The target was a bacterial MmcQ/YjbR family DNA-binding protein.

Target sequence: MSLLTLEEIKATCLAKAGSSAGYPFGEGTLVFKVLDRMFALISEDENPLRLNLKCDPEDAQALRAQYPAIIPGYHMNKRHWNSLLLDGSLPEKLVHELIDHSYQLVVAKMSQAQQRKLRAVDRGS

Starting minibinder sequence: MNYTEEERALMERWAIDILQLIEDDGAADMTDEQKLAALKSLPPEDKQLLIDFMEDQIRKYRRRKQ

A model of the two together, with the target as the first chain:
């Protein structure tokens, strides 16, 4: 299994419609938002890199049982957030799917007006 | 613990922003005033998450300043 880089994770997250990145908690933790809602956080100053993603609670429990590198979210709601340790043991396809899952969960909680705004941004890009 | 004015301002900003991760998305539509009020009303387990985060972030901030 290949080791995902910080730049690959950033590119995947920023390809999502309406996404942006910033450091609301200071240097070292890069946060990705869709509009104003967080969907991914990466601890840039850790080795291995730690990627935090929102996840359906039942799926989160199943993933933690299957993958030692997937653990309950550090400093966050453990029902809805996982931490992924990017140590090379996780399949790259799975990591990309989990990033998309987190993004879609956040978008699904938005108002219809916000969802329409995201669809308009996607078509105009 | 003795914090500078700059550190207190950072801690307040961080606490407002972390609320999204402690509460499931409900905070995204709140004003900063509403978020500060919600932080005061957190259950003990959520307050402990906030305390742990703040201690970690203050240690990182102080190291970078040296």
């Amino acid at each position: 299994m290949s080791l995902l880089t910080l730049e690959e994770i950033k590119a995947t997250c920023l390809a999502k419609a309406g996404s942006s990145a910033g450091y609301p908690f200071g240097e070292g933790t890069l946060v990705f938002k869709v509009l104003d809602r967080m969907f991914a956080l990466i601890s840039e100053d850790e080795n291995p890199l730690r990627l935090n993603l929102k996840c359906d609670p039942e799926d989160a429990q199943a993933l933690r049982a299957q993958y030692p590198a997937i653990i309950p979210g550090y400093h966050m709601n453990k029902r809805h957030w996982n931490s992924l340790l990017l140590d090379g043991s996780l399949p790259e396809k799975l990591v990309h799917e989990l990033i998309d899952h987190s993004y879609q969960l956040v978008v699904a909680k938005m108002s219809q007006a916000q969802q329409r705004k995201l669809r308009a941004v996607d078509r105009g890009s | 613990m003795n914090y500078t004015e700059e550190e207190r301002a950072l801690m307040e900003r961080w606490a407002i922003d972390i609320l999204q991760l402690i509460e499931d998305d409900g905070a995204a539509d709140m004003t900063d005033e509403q978020k500060l009020a919600a932080l005061k009303s957190l259950p003990p387990e959520d307050k402990q998450l906030l305390i742990d985060f703040m201690e970690d972030q203050i240690r990182k901030y102080r190291r970078r300043k040296q």

All structures and outcomes described here were computed, and none was measured experimentally.

The first design combined I18W, L21S and A28Y. In the starting binder, Ile18 lay against target Phe25, Ala28 against Arg37, and Leu21 among Phe25, Met38, Leu41, Met76 and Trp81. Predicted binding was essentially unchanged, and the starting binder remained the current lead. Ser21 gave up the hydrophobic contacts, while Trp18 added a hydrogen bond to the target's His75 backbone and Tyr28 reached Asp36. Gains and losses may have cancelled.

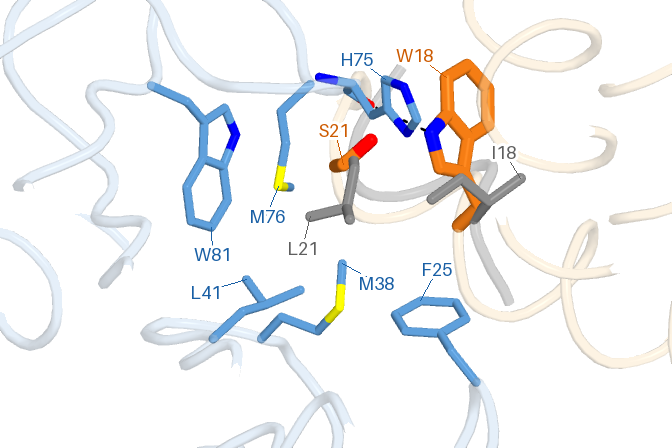
L21S and I18W near target Phe25, Met38, His75 and Trp81, with old side chains in gray, new ones in orange and target residues in blue. The close-ups each come from a single predicted structure, whose polar contacts are dashed; the text goes by what most predictions agree on, which may be fewer bonds.

L21M altered the same leucine alone, which also shared a backbone hydrogen bond with target Asn77. The mutation was predicted to be harmless but was not kept. The binder shifted, with Met21 touching Phe25 and pairing with the Met38 backbone, suggesting that this region allowed more than one arrangement.

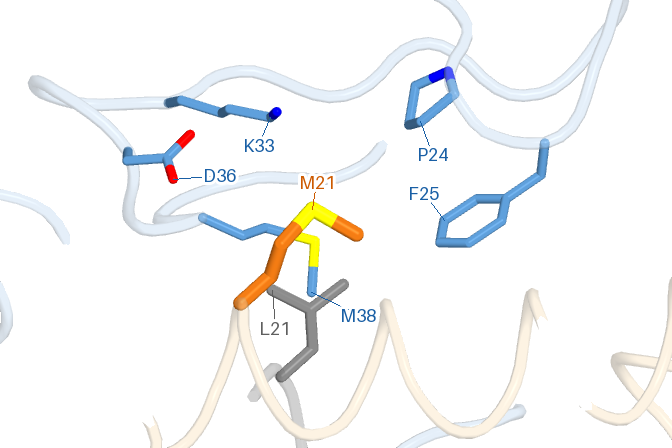
L21M near target Phe25 and Met38, with the old binder superimposed on the new pose.

F53L replaced a ring in the binder's third helix that contacted target Phe25 and His75. This design was predicted to bind worse and was dropped. It could not be placed reliably on the target; the smaller, nonaromatic leucine perhaps failed to span the two target rings.

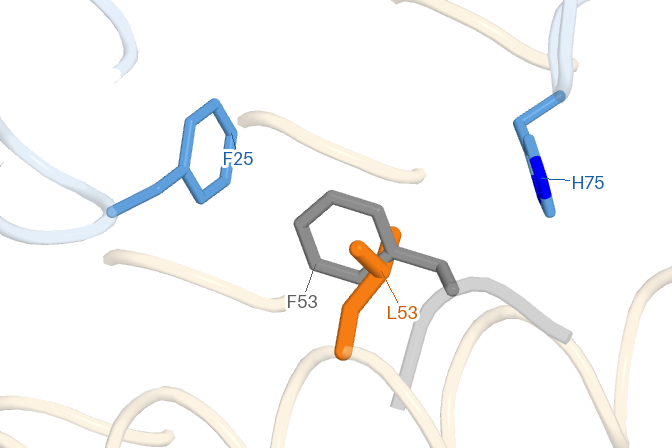
F53L with target Phe25 and His75.

D52G removed a third-helix side chain that only grazed target His75. The modelled interface improved greatly, and this design became the current lead. Gly52 itself made little contact, but binder Leu49 now reached Met76, and Gln57 packed against Phe25 and hydrogen-bonded to Thr29. Removing a poorly partnered carboxylate may have let the helix settle more favorably.

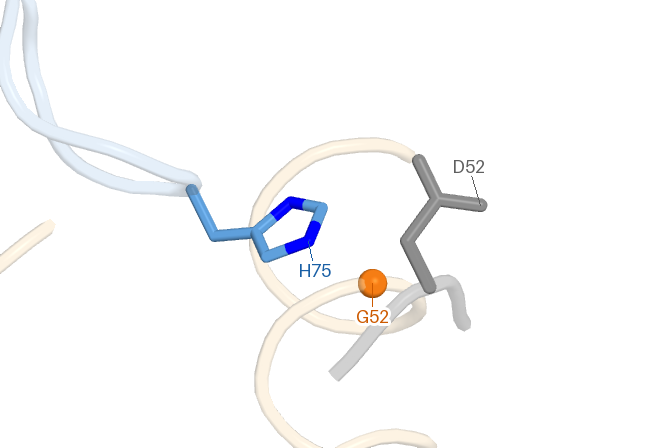
D52G beside target His75.

L49S changed the nearby leucine, which rested on target His75 and Met76. The predicted effect was strongly negative, and the leucine stayed. Ser49 scarcely reached His75, and binder Asp24 lost its contacts with Asn77 and His80. Serine was probably too short to cover this patch.

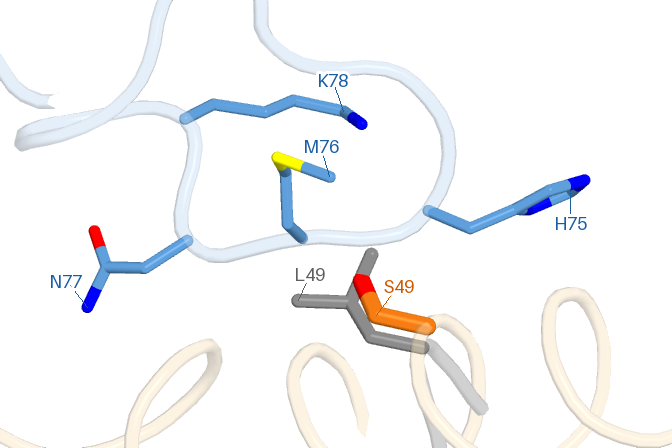
L49S beside target His75, Met76, Asn77 and Lys78.

D56E lengthened a third-helix residue that only brushed target Tyr74 and His75. The design was predicted to bind better and became the current lead. Glu56 formed a salt bridge with target Arg50, and binder Lys60 gained contacts with Gly28. The extra methylene presumably brought the carboxylate within reach of the arginine, outweighing its proximity to the like-charged Glu46.

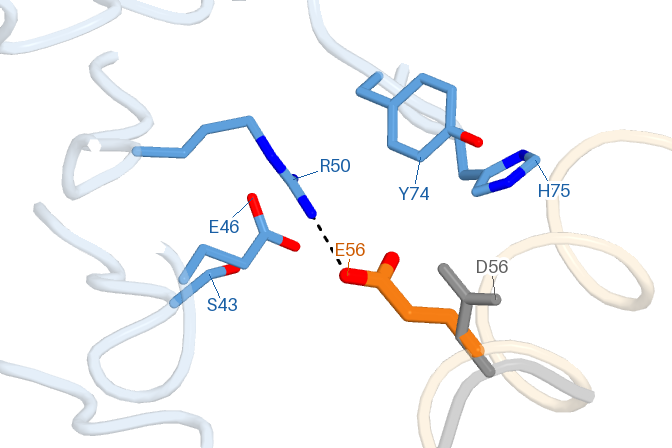
D56E among target Glu46, Arg50, Tyr74 and His75.

L49N put an amide in place of the leucine lying on target His75 and Met76. The modelled interface deteriorated sharply, and the design was set aside. Asn49 kept both contacts and added hydrogen bonds to Lys78 and the Met76 backbone, although binder Phe53 lost touch with Met76. Additional hydrogen bonds evidently did not guarantee a better interface.

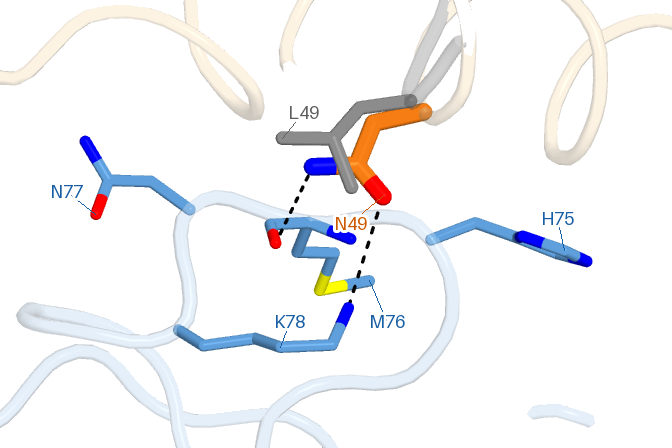
L49N near target His75, Met76 and Lys78.

L49N was next combined with I22V and G26K. Besides the contacts of Leu49 with target His75 and Met76, the current lead had a backbone hydrogen bond from Ile22 to Asn77, while Gly26 had no consistent partner. The predicted effect was positive, and all three mutations were carried forward. Val22 kept the backbone bond, Lys26 made no lasting contact, and Asn49 lay on both target residues and bonded to the Met76 backbone. In the binder's loop, Asp24 traded Asn77 for His80 and Ala28 gained a backbone bond to Arg37. Since L49N alone was unfavorable, one or both companions probably changed its context, though the contacts did not show how.

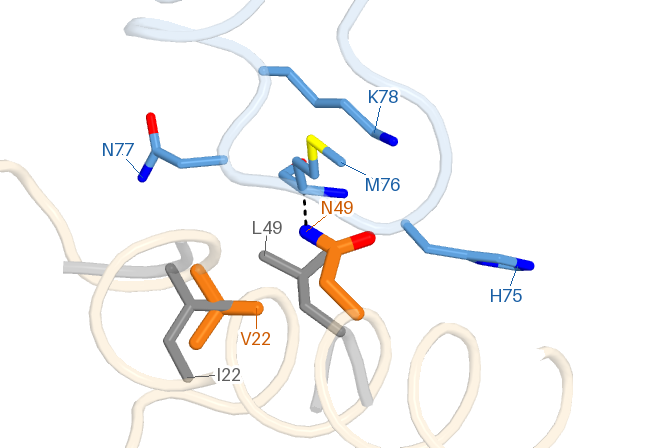
L49N and I22V with target His75, Met76, Asn77 and Lys78.

I18G deleted the first-helix side chain that leaned on target Phe25. Predicted binding hardly changed, and the current lead was retained. Gly18 made almost no contact, but binder Leu21 now packed against Phe25, possibly compensating.

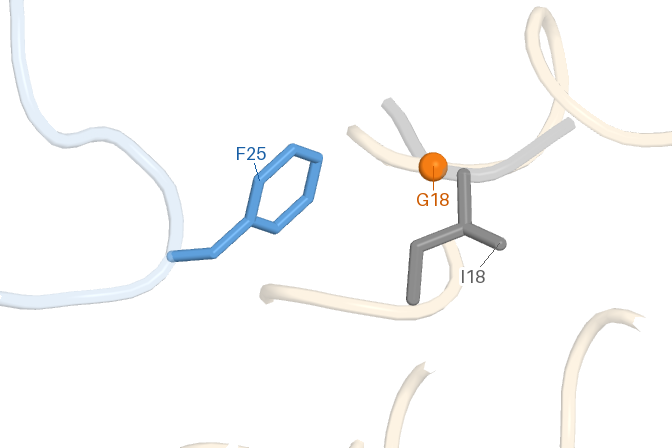
I18G beside target Phe25.

Q57Y replaced the glutamine that touched target Phe25 and hydrogen-bonded to Thr29. The mutation was predicted to be harmful and was rejected. Tyr57 preserved both interactions, but binder Phe53 lost Leu41 and Met76, and Lys60 lost its bond to the Gly28 backbone. The bulkier ring may have displaced its neighbors on the third helix.

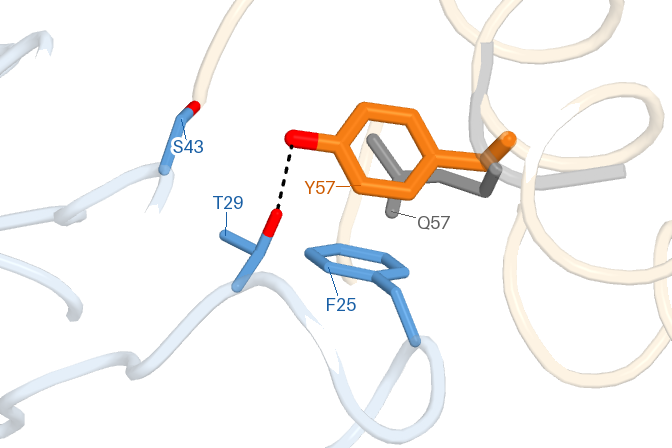
Q57Y with target Phe25, Thr29 and Ser43.

E23V, D25P and N49D were introduced together. Binder Glu23 had made a backbone bond to target Asn77, Asp25 had paired with Lys54 and Lys109, and Asn49 had contacted His75 and Met76. The modelled interface deteriorated, so none was adopted. Asp49 gained a salt bridge to Lys78, but Val23 lost the backbone bond and Pro25, now against Arg37, lost both salt bridges. Removing an acid from between two lysines was a plausible cause, although this was not isolated.

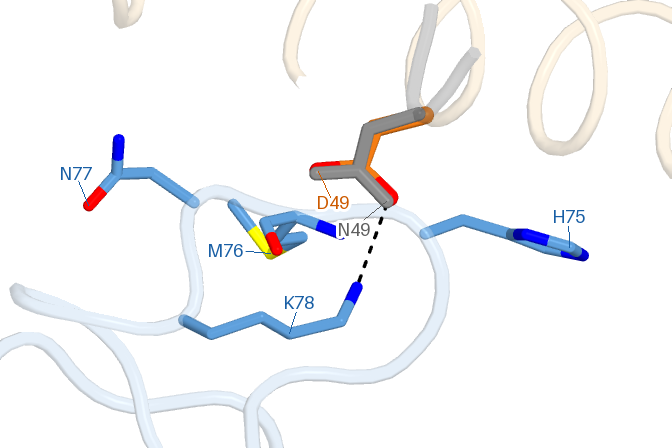
N49D near target His75, Met76 and Lys78.

Another design combined D17Y, D24E and Q57E. Binder Asp17 had rested on target Phe25 and Met38, Asp24 had engaged Arg79 and His80, and Gln57 had contacted Phe25 and Thr29. It was predicted to bind worse and was discarded. Tyr17 additionally reached Pro24 and Glu57 kept the glutamine's contacts, while Glu24 bonded to Asn77 and His80 but lost the Arg79 salt bridge. That loss may have contributed, but the three effects could not be separated.

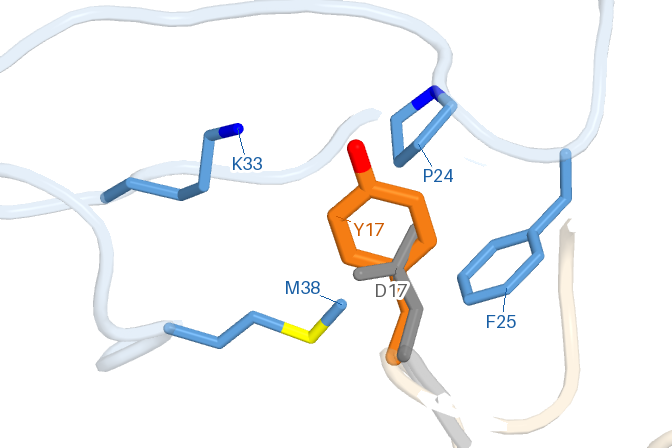
D17Y among target Pro24, Phe25, Lys33 and Met38.

R8E reversed a first-helix charge that had no regular target contact. The predicted effect was neutral, and Arg8 was retained. Glu8 likewise found no partner, as expected away from the interface.

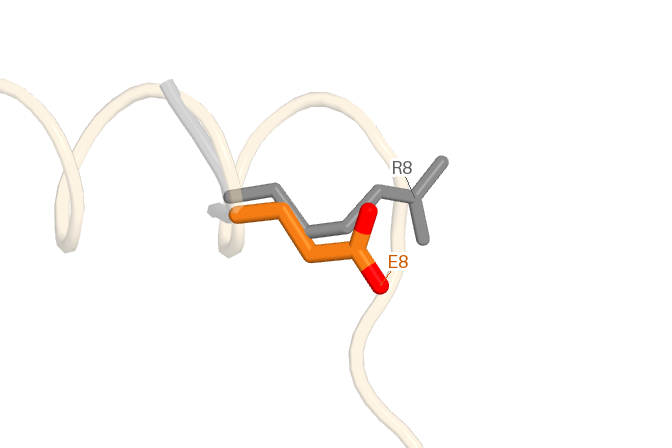
R8E, with no target residue close enough to be drawn.

N49M exchanged the asparagine that packed against target His75 and Met76 and bonded to the Met76 backbone. It was predicted to be very harmful and was not kept. Met49 extended to Asn77 but lacked the hydrogen bond, and binder Leu21 lost Met38 and Trp81. The longer side chain may have disturbed the neighboring packing, so hydrophobicity alone seemed insufficient here.

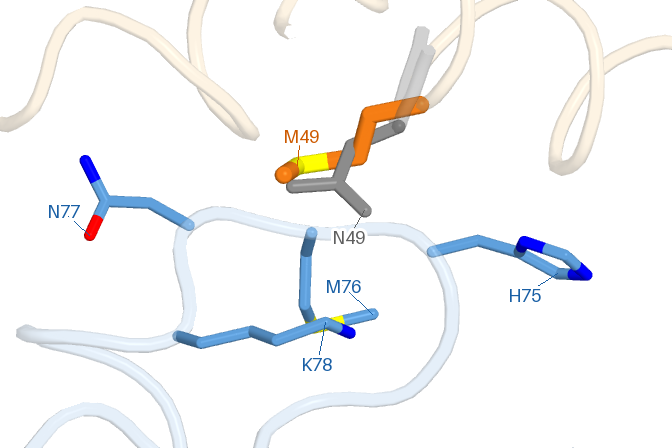
N49M beside target His75, Met76 and Asn77.

E23V was then tested alone, at the loop residue whose backbone bonded to target Asn77. The modelled interface was about as good as before, and the current lead stood. Val23 only skimmed Asn77, while binder Leu21 and Asp25 picked up Phe25 and Arg37, respectively. This tolerance suggested that the earlier triple mutant had suffered from D25P, N49D or the combination.

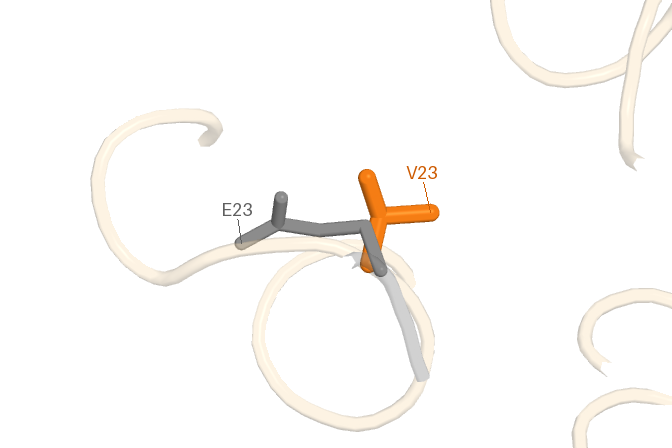
E23V, with no target residue near enough to be shown.

F53Y added a hydroxyl to the ring nestled among target Phe25, Leu41, His75 and Met76. The design was predicted to bind much worse and was dropped. As with leucine, no reliable binding arrangement emerged. The largely nonpolar site probably offered the hydroxyl neither room nor a partner.

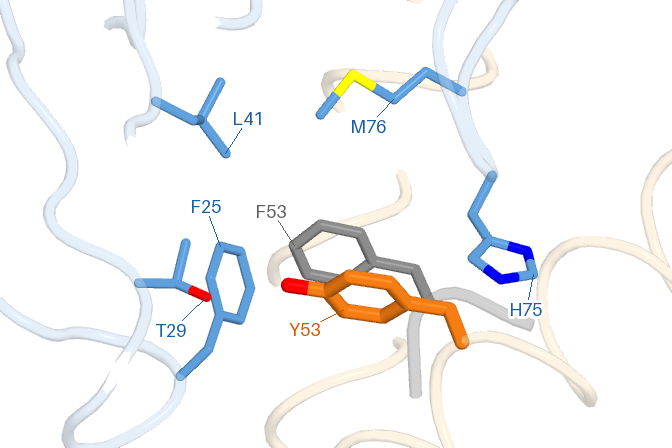
F53Y among target Phe25, Leu41, His75 and Met76.

Q48K placed a positive charge at a third-helix position without persistent target contacts. It was predicted to be harmless but brought no gain and was not adopted. Lys48 also stayed clear of the target, which likely explained the indifference.

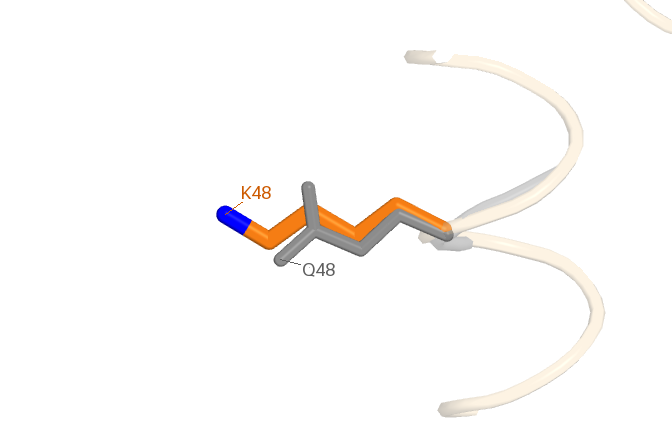
Q48K, with no target residue within drawing range.

I18Y substituted an aromatic ring for the isoleucine touching target Phe25. The predicted effect was negative, and Ile18 was kept. Tyr18 left Phe25 and bonded to the His75 backbone, while binder Trp14 and Leu21 lost hydrogen bonds to the Pro24 and Asn77 backbones. Because glycine was tolerated, as was tryptophan in combination, a tyrosine-specific rearrangement seemed likelier than lost packing or bulk alone.

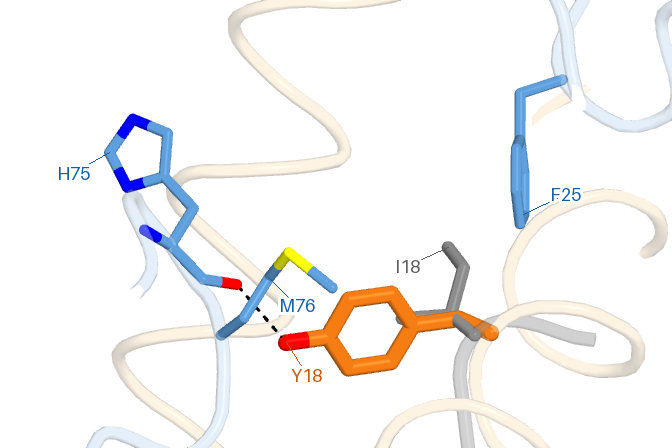
I18Y with target Phe25, His75 and Met76.

The best design overall carried I22V, G26K, L49N, D52G and D56E. It was predicted to bind far better than the starting binder, with a confidently modelled interface.

Final sequence: MNYTEEERALMERWAIDILQLVEDDKAADMTDEQKLAALKSLPPEDKQNLIGFMEEQIRKYRRRKQ

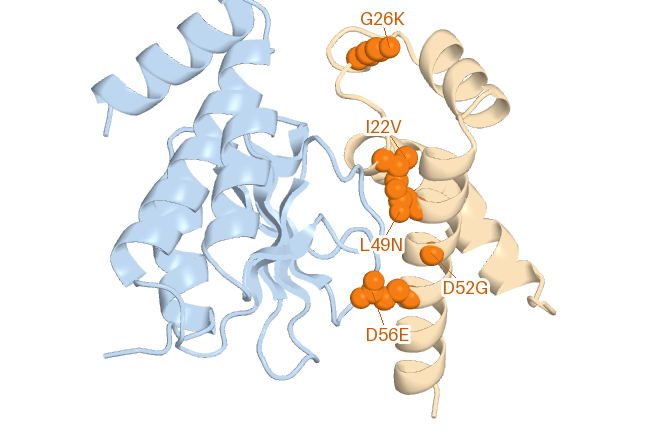
The whole final complex, with the target in pale blue, the binder in pale orange and side chains differing from the start as orange spheres.

The predictions favored a binder that covered the target surface formed by Phe25, Met38, Leu41, His75, Met76 and Trp81. Binder Phe53 appeared central, and neither leucine nor tyrosine could replace it. Trp14, Asp17, Ile18 and Leu21 supplied further packing, although positions 18 and 21 accepted some substitutions. Position 49 favored a medium-sized side chain against His75 and Met76: leucine rather than serine or asparagine originally, and asparagine rather than methionine once Val22 and Lys26 were present. Glycine was strongly preferred to aspartate at position 52.

Around this core, the predictions favored glutamate at binder position 56 to reach target Arg50, and glutamine over tyrosine at 57, beside Thr29. The best design also set Asp24 and Asp25 against target Arg79, Lys54 and Lys109, and Lys60 and Arg63 against Asp45, although these pairs were not tested individually. Tyrosine at positions 18, 53 and 57 was best avoided, and changing the charge at the noncontacting positions 8 and 48 offered no predicted benefit.